# Recognition of an Oceanithermus acetyltransferase by a minibinder

The target was a GCN5-related N-acetyltransferase from Oceanithermus.

Target sequence: MLRIRPATPDDAAVLARFRVQLFREMGRLEGDEAEFAHASENYFAWALSTEREVAWIAEDMGEAVAVLAMTLEPMPPKPGRPRLVEAFMHNVYVLPDRRMRGLAGRLTRTALDYAKAEGIRRVRLFTSDDARWMYERLGFRPHGRYLEFKP

Starting minibinder: MKELTEKQKKALTKAVKQLGDNIIKMSGGSKEAKEDKKKLIEFAKEGDPEAIEEIEKILEKYYGEEWEDILMDLM

In silico complex, binder last:
Amino acid sequence: MLRIRPATPDDAAVLARFRVQLFREMGRLEGDEAEFAHASENYFAWALSTEREVAWIAEDMGEAVAVLAMTLEPMPPKPGRPRLVEAFMHNVYVLPDRRMRGLAGRLTRTALDYAKAEGIRRVRLFTSDDARWMYERLGFRPHGRYLEFKP
Amino acid sequence: MKELTEKQKKALTKAVKQLGDNIIKMSGGSKEAKEDKKKLIEFAKEGDPEAIEEIEKILEKYYGEEWEDILMDLM
Repeated sequence: MLRIRPATPDDAAVLARFRVQLFREMGRLEGDEAEFAHASENYFAWALSTEREVAWIAEDMGEAVAVLAMTLEPMPPKPGRPRLVEAFMHNVYVLPDRRMRGLAGRLTRTALDYAKAEGIRRVRLFTSDDARWMYERLGFRPHGRYLEFKP
Repeated sequence: MKELTEKQKKALTKAVKQLGDNIIKMSGGSKEAKEDKKKLIEFAKEGDPEAIEEIEKILEKYYGEEWEDILMDLM
């Protein structure tokens, strides 16, 4: 039976394992893999326990098969918004042998529903050009006024 | 919706090939499923809004209302 549930800090190891698989699949897993895995687990344990992250786990018969995380970013208030939070969606990964079940889409919709319910001002993500049009169909739009500086 | 870029068409073509293979398996190799896979590939290469609408019709036939979420798993 397939279920989607909120993650707790006890899920840090699961989120970290899937993050390692995501980076391996992207061809970006360089250096000490064990160090990256441990750092990722420590991050998720800390971030979930301090509510800096929210995340969801898709389970099939009790086995984790897909994940999605969102970093929550408190922002300076604006007029009419004395508590302003934005979110960055990341760590979206479905195990290769569990694809074609719509898990990425369902996890994304779950996270967006959470954002609406919590009054989150906006949800951002990075996407490959390949998938951009699919996110646009979900209501994401390019935000061309952001600039970045890499020290 | 605008026409997909060439890179997007290539990614979509790869995805619908996988979905088409699964459709053929689901049907036991039916003639209709094989034809539908061929159509999916052709429409993905076209990539204009009308072609995407046709892909939607085909995928909805086999996967129902969840077709878009299912395609997203492969994108």

Nothing was measured in a laboratory: structures were predicted, and each effect was judged from the computed interface.

## The Met100 loop and Trp133

Round 1 combined p.Leu12Met, p.Gln18Ala and p.Ile70Gln in the binder. Leu12 had rested on target Trp133, Gln18 had grazed target Met100, and Ile70 had lain against target Met100 and Arg101. The variant scored far below the starting design, with no reliable placement on the target. A polar residue at 70 may have spoiled a hydrophobic contact, but the changes were not tested separately.

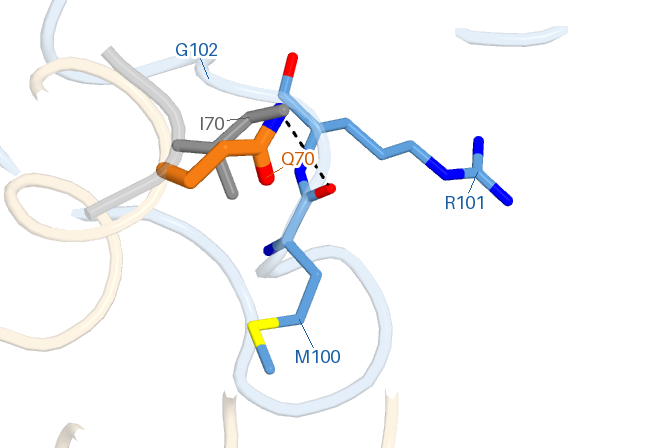
The p.Ile70Gln change beside target Met100, Arg101 and Gly102, with the old side chain gray, the new one orange and target residues blue. These views use one predicted model apiece and draw its polar contacts as dashes; the description keeps to bonds found in a majority of the models.

Round 2 introduced p.Met1Phe, p.Leu4Lys and p.Trp67Val. Met1 and Leu4 had touched target Trp133, while Trp67 had brushed target Arg137. Binding was predicted to be much worse. No dependable complex emerged, so lost hydrophobic cover on target Trp133 was only a possible cause.

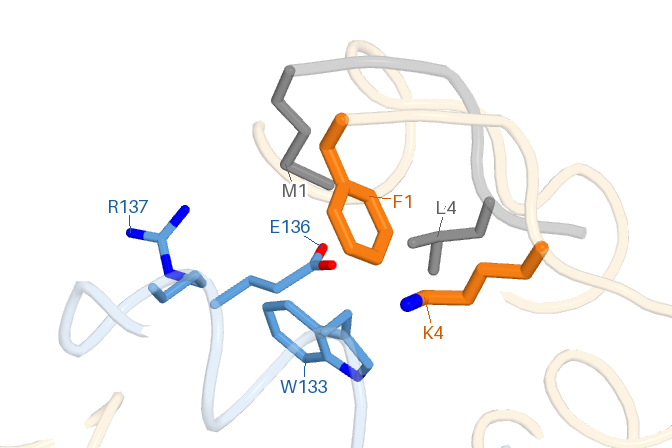
The p.Met1Phe and p.Leu4Lys changes near target Trp133, Glu136 and Arg137.

## The helix carrying Met134 and Arg137

In round 3, p.Glu68Phe replaced a glutamate that had formed a salt bridge with target Arg137. The variant was predicted to bind better and became the parent sequence, the basis for further changes. Phe68 contacted target Met134, Arg137 and Leu138, although binder Met72 lost touch with target Ala104. Covering this largely nonpolar patch was probably worth more than the ion pair.

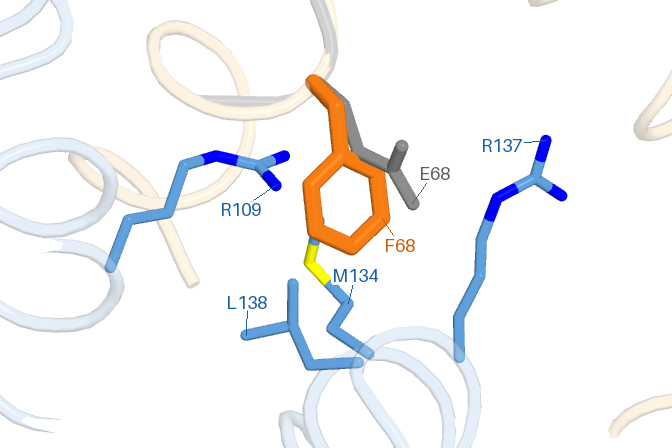
The p.Glu68Phe change among target Arg109, Met134, Arg137 and Leu138.

Round 4 tested p.Leu71Phe, also in binder helix 4, where leucine had sat against target Trp133 and Met134. It scored below the parent sequence. The ring kept both partners, but binder Ile70 lost target Arg101 and binder Met72 lost target Tyr135, suggesting that the extra bulk displaced its neighbours.

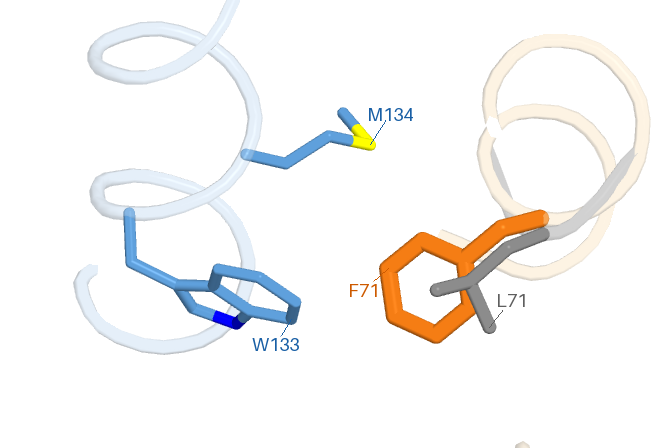
The p.Leu71Phe change against target Trp133 and Met134.

## The span from Met100 to Asp130

Round 5 altered helix 1 with p.Leu12Phe, p.Leu19His and p.Asn22Gly. Leu12 had met target Trp133, and the other two had met target Met100. Together they were expected to hurt binding severely, and the binder's position became uncertain. Poorer packing around that methionine, or a helix loosened by glycine, could have contributed.

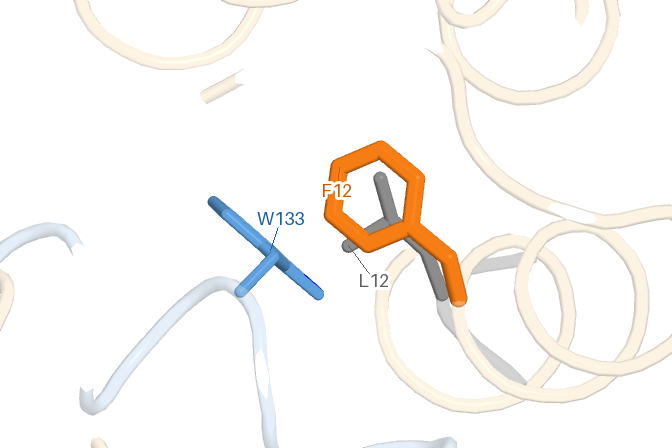
The p.Leu12Phe change beside target Trp133, with the variant overlaid on the earlier design's pose.

Round 6 brought together p.Glu56Asp, p.Leu71Met and p.Asp73His. Glu56 had paired with target Arg137, Leu71 had touched target Trp133 and Met134, and Asp73 had hydrogen-bonded to the target backbone from Met100 through Ala104. The variant scored far below the parent sequence and yielded no trustworthy arrangement. Backbone amides at the start of a helix often cradle an anion, a role histidine would probably fill poorly, though the other changes may also have mattered.

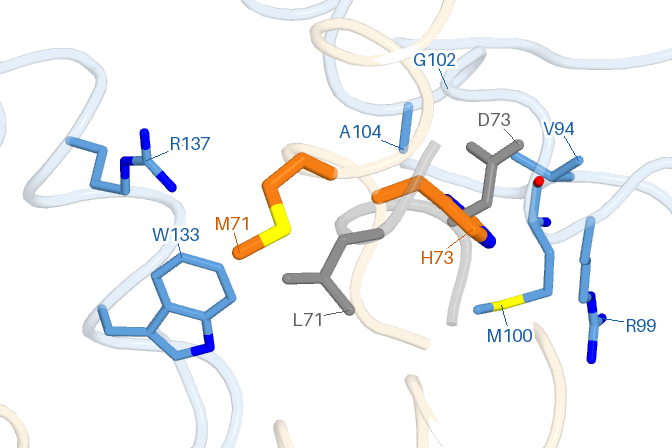
The p.Asp73His and p.Leu71Met changes with target Arg99, Met100, Gly102, Ala104 and Trp133.

Round 7 comprised p.Lys7Arg, p.Ala33Gly and p.Met75Phe. Lys7 had leaned on target Asp130 and Met75 on target Met134, while Ala33 had no lasting target partner. The set was predicted to improve binding and was carried forward. Arg7 formed a salt bridge with target Asp130, Phe75 spread across target Asp130, Ala131 and Met134, and Gly33 stayed unengaged. Either the charge pair or the broader packing could have explained the gain.

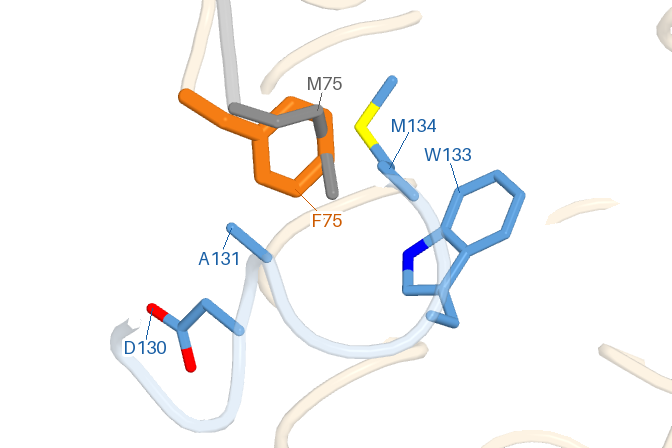
The p.Met75Phe change near target Asp130, Ala131, Trp133 and Met134.

## The surfaces around Arg109 and Arg137

In round 8, p.Asp69Tyr replaced an aspartate that had lain over target Gly102 and Gly105 and paired with target Arg109. Predicted binding was essentially unchanged, and the parent sequence was retained. Tyr69 touched the same residues plus target Arg106, while binder Phe68 reached target Trp133. Added packing apparently offset the lost salt bridge.

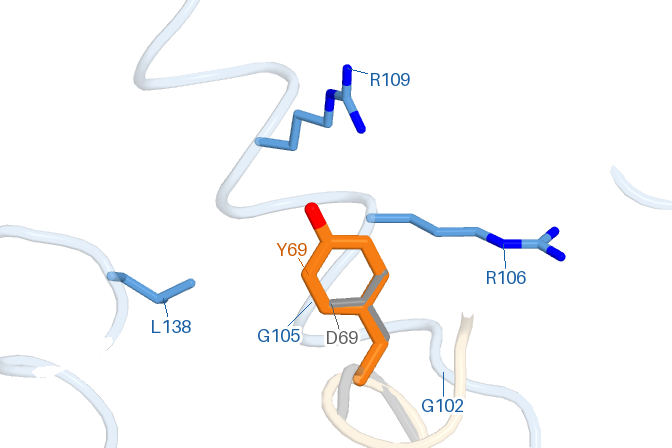
The p.Asp69Tyr change over target Gly102, Gly105, Arg106 and Arg109.

Round 9 joined p.Leu12Phe, p.Glu56Gln and p.Tyr63Phe. Leu12 had contacted target Trp133, Glu56 had bridged to target Arg137, and Tyr63 had only skimmed target Met100. The combination was expected to hurt binding. Phe12 kept its partner, Gln56 made a hydrogen bond in place of the salt bridge, Phe63 had no persistent contact, and binder Gln8 lost target Asp130. Removing the charge at 56 was a plausible but unisolated cause.

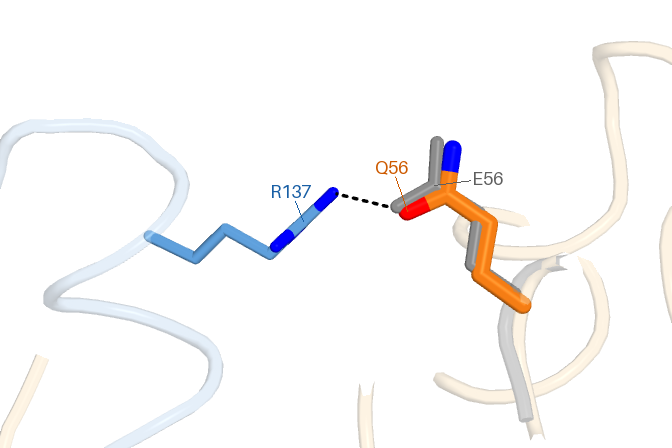
The p.Glu56Gln change opposite target Arg137.

Round 10 applied p.Leu19Asp, p.Phe68Asn and p.Asp69Glu. Leu19 had covered target Met100, Phe68 the patch around target Leu138, and Asp69 the target glycines and Arg109. Predicted binding fell sharply, leaving no credible bound structure. Making two hydrophobic contact residues polar seemed a likelier cause than lengthening the acid.

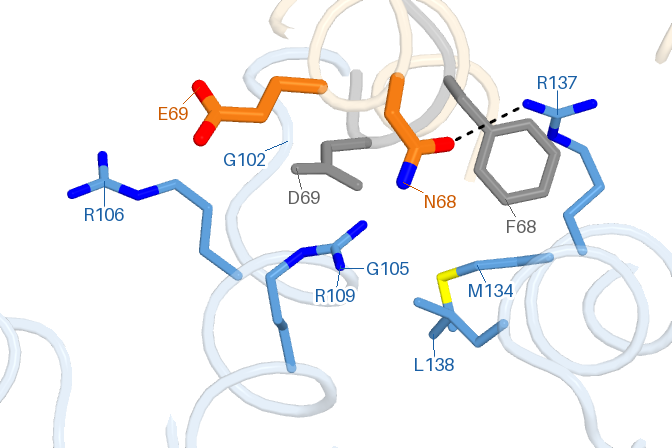
The p.Asp69Glu and p.Phe68Asn changes near target Gly105, Arg109, Met134, Arg137 and Leu138.

Round 11 combined p.Ile23Ala and p.Glu60Lys with p.Asp69Tyr. Ile23 and Glu60 had no consistent target contacts, whereas Asp69 still paired with target Arg109. This variant scored above the parent sequence and replaced it. Tyr69 lay across target Gly102, Gly105 and Arg106 and hydrogen-bonded to Arg109, while binder Ile52 and Phe68 gained target Trp133. Since the tyrosine alone had been neutral, Ala23 or Lys60 presumably contributed indirectly, perhaps in concert with it, although neither engaged the target.

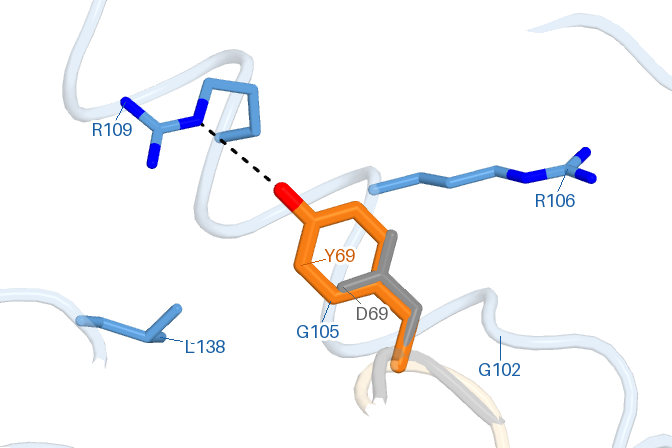
The p.Asp69Tyr change beside target Gly102, Gly105, Arg106, Arg109 and Leu138.

## Asp130, Arg106 and their neighbours

Round 12 made p.Arg7Tyr, p.Glu56Trp and p.Phe68Met. Arg7 and Glu56 had formed salt bridges with target Asp130 and Arg137, respectively, and Phe68 had touched target Trp133, Met134, Arg137 and Leu138. The variant was predicted to bind much worse. Both bridges gave way to simple packing, and Met68 reached only target Met134 and Arg137. Lost charge pairing and thinner coverage may both have counted.

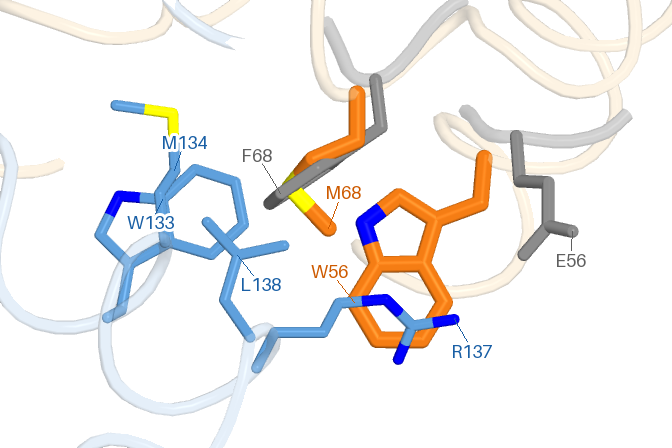
The p.Phe68Met and p.Glu56Trp changes against target Trp133, Met134, Arg137 and Leu138.

In round 13, the changes were p.Glu66Gln, p.Ile70Phe and p.Phe75Leu. Glu66 had paired with target Arg106, Ile70 had met target Met100 and Arg101, and Phe75 had spanned target Asp130, Ala131 and Met134. They were predicted to impair binding greatly. Gln66 disengaged and Leu75 retained only target Met134, losses that apparently outweighed gains such as Phe70 reaching target Gly102.

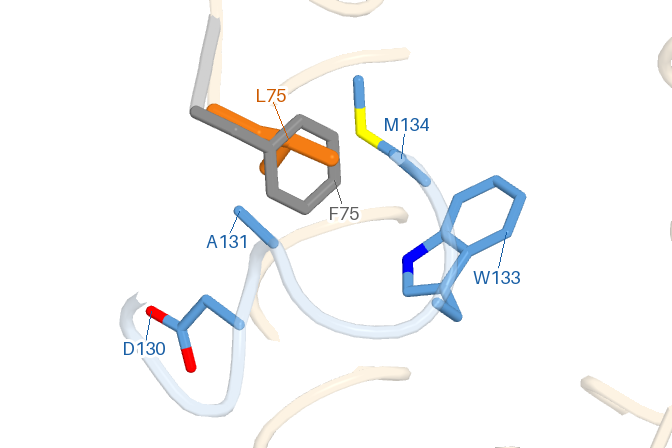
The p.Phe75Leu change beside target Asp130, Ala131, Trp133 and Met134.

Round 14 tried p.Gln8Ile, p.Gln18Ser and p.Tyr69Phe. Gln8 had hydrogen-bonded to the backbone of target Asp129 and Tyr69 to target Arg109, while Gln18 had grazed target Met100. The result scored far below the parent sequence. Both hydrogen bonds vanished, and binder Met1, Ile52 and Phe68 lost target Trp133, while Ser18 remained marginal. The polar bonds may have helped align the surrounding packing.

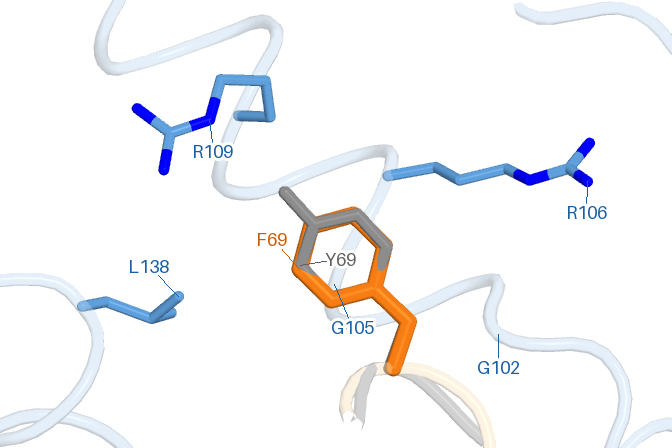
The p.Tyr69Phe change over target Gly102, Gly105, Arg106 and Arg109.

Round 15 grouped p.Met1Trp, p.Glu56Gly and p.Phe75His, at positions that had engaged target Trp133, Arg137 and the patch around Ala131, respectively. The trio was expected to hurt binding badly. Trp1 kept its partner, but Gly56 lost the salt bridge and His75 touched only target Met134. Either loss could have been responsible, as could glycine's destabilizing effect on binder helix 3.

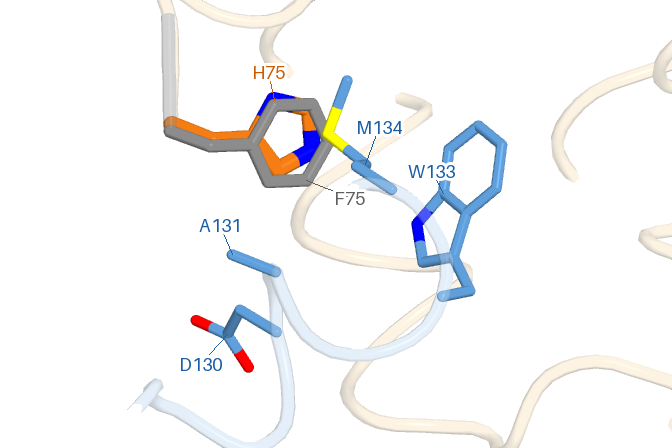
The p.Phe75His change near target Asp130, Ala131, Trp133 and Met134.

## Side chains and backbone of the Met100 loop

Round 16 isolated p.Leu19Phe in helix 1, where leucine had rested on target Met100. Binding was predicted to be far worse. Phe19 still touched that methionine, and binder Met72 gained target Gly105, so the contacts did not explain the drop.

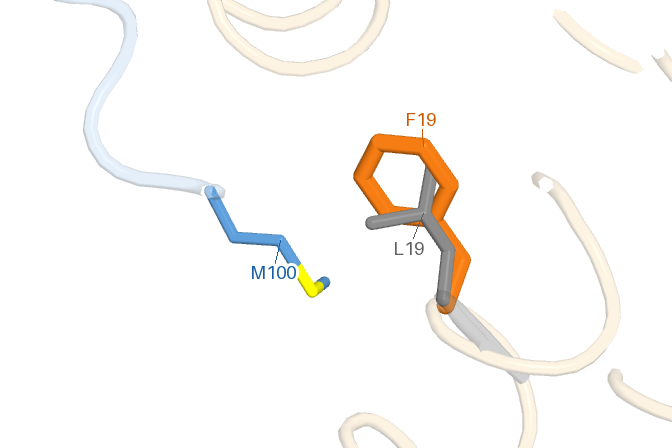
The p.Leu19Phe change against target Met100.

In round 17, p.Asp73Tyr replaced the aspartate bonded to the target backbone from Met100 through Ala104. This single change was predicted to impair binding severely. Tyr73 instead contacted target Val92, Tyr93, Val94, Arg99 and Ala104, hydrogen-bonding to the Val94 backbone. Binder Tyr69 shifted its contacts, and binder Leu71 lost target Trp133. The new packing probably could not replace a compact carboxylate's hydrogen-bond network.

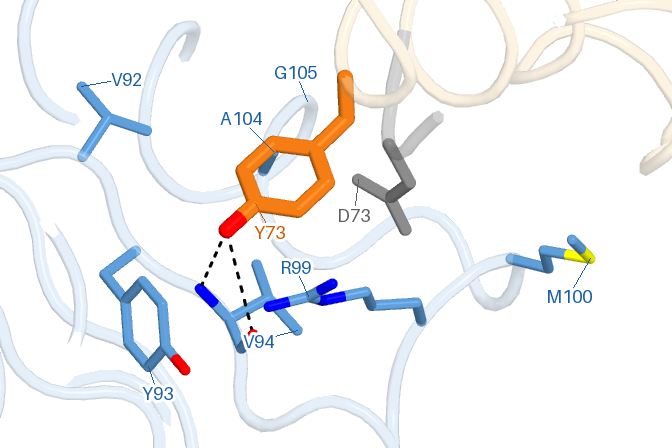
The p.Asp73Tyr change among target Val92, Tyr93, Val94, Arg99, Met100 and Ala104.

## The whole interface

The best design came from round 11 and carried p.Lys7Arg, p.Ile23Ala, p.Ala33Gly, p.Glu60Lys, p.Glu68Phe, p.Asp69Tyr and p.Met75Phe. It was predicted to bind far better than the starting design, with a confidently modelled interface.

Final sequence: MKELTERQKKALTKAVKQLGDNAIKMSGGSKEGKEDKKKLIEFAKEGDPEAIEEIEKILKKYYGEEWFYILMDLF

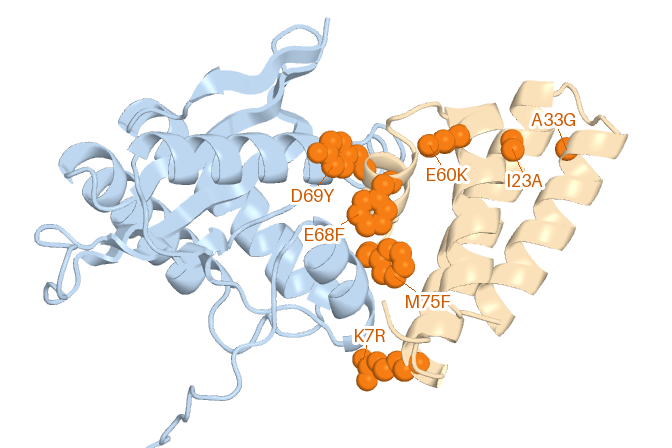
The final complex, with the target pale blue, the binder pale orange and side chains differing from the start as orange spheres.

The predictions favored an interface centred on binder helix 4, with Asp73 held by the backbone of the target's Met100 loop, Phe68 covering the patch around target Met134 and Leu138, and leucine rather than phenylalanine at 71. Leucine was likewise preferred at binder position 19, against target Met100. Single changes supported each of these choices.

Evidence from combined changes was less certain, but favored a broad phenylalanine ring at binder position 75, hydrogen bonding from binder Gln8 and Tyr69, and binder Arg7, Glu56 and Glu66 opposite target Asp130, Arg137 and Arg106. The predictions argued against aromatic side chains at 19, 71 and 73, and against combinations that removed those charge pairs or made hydrophobic contact residues polar.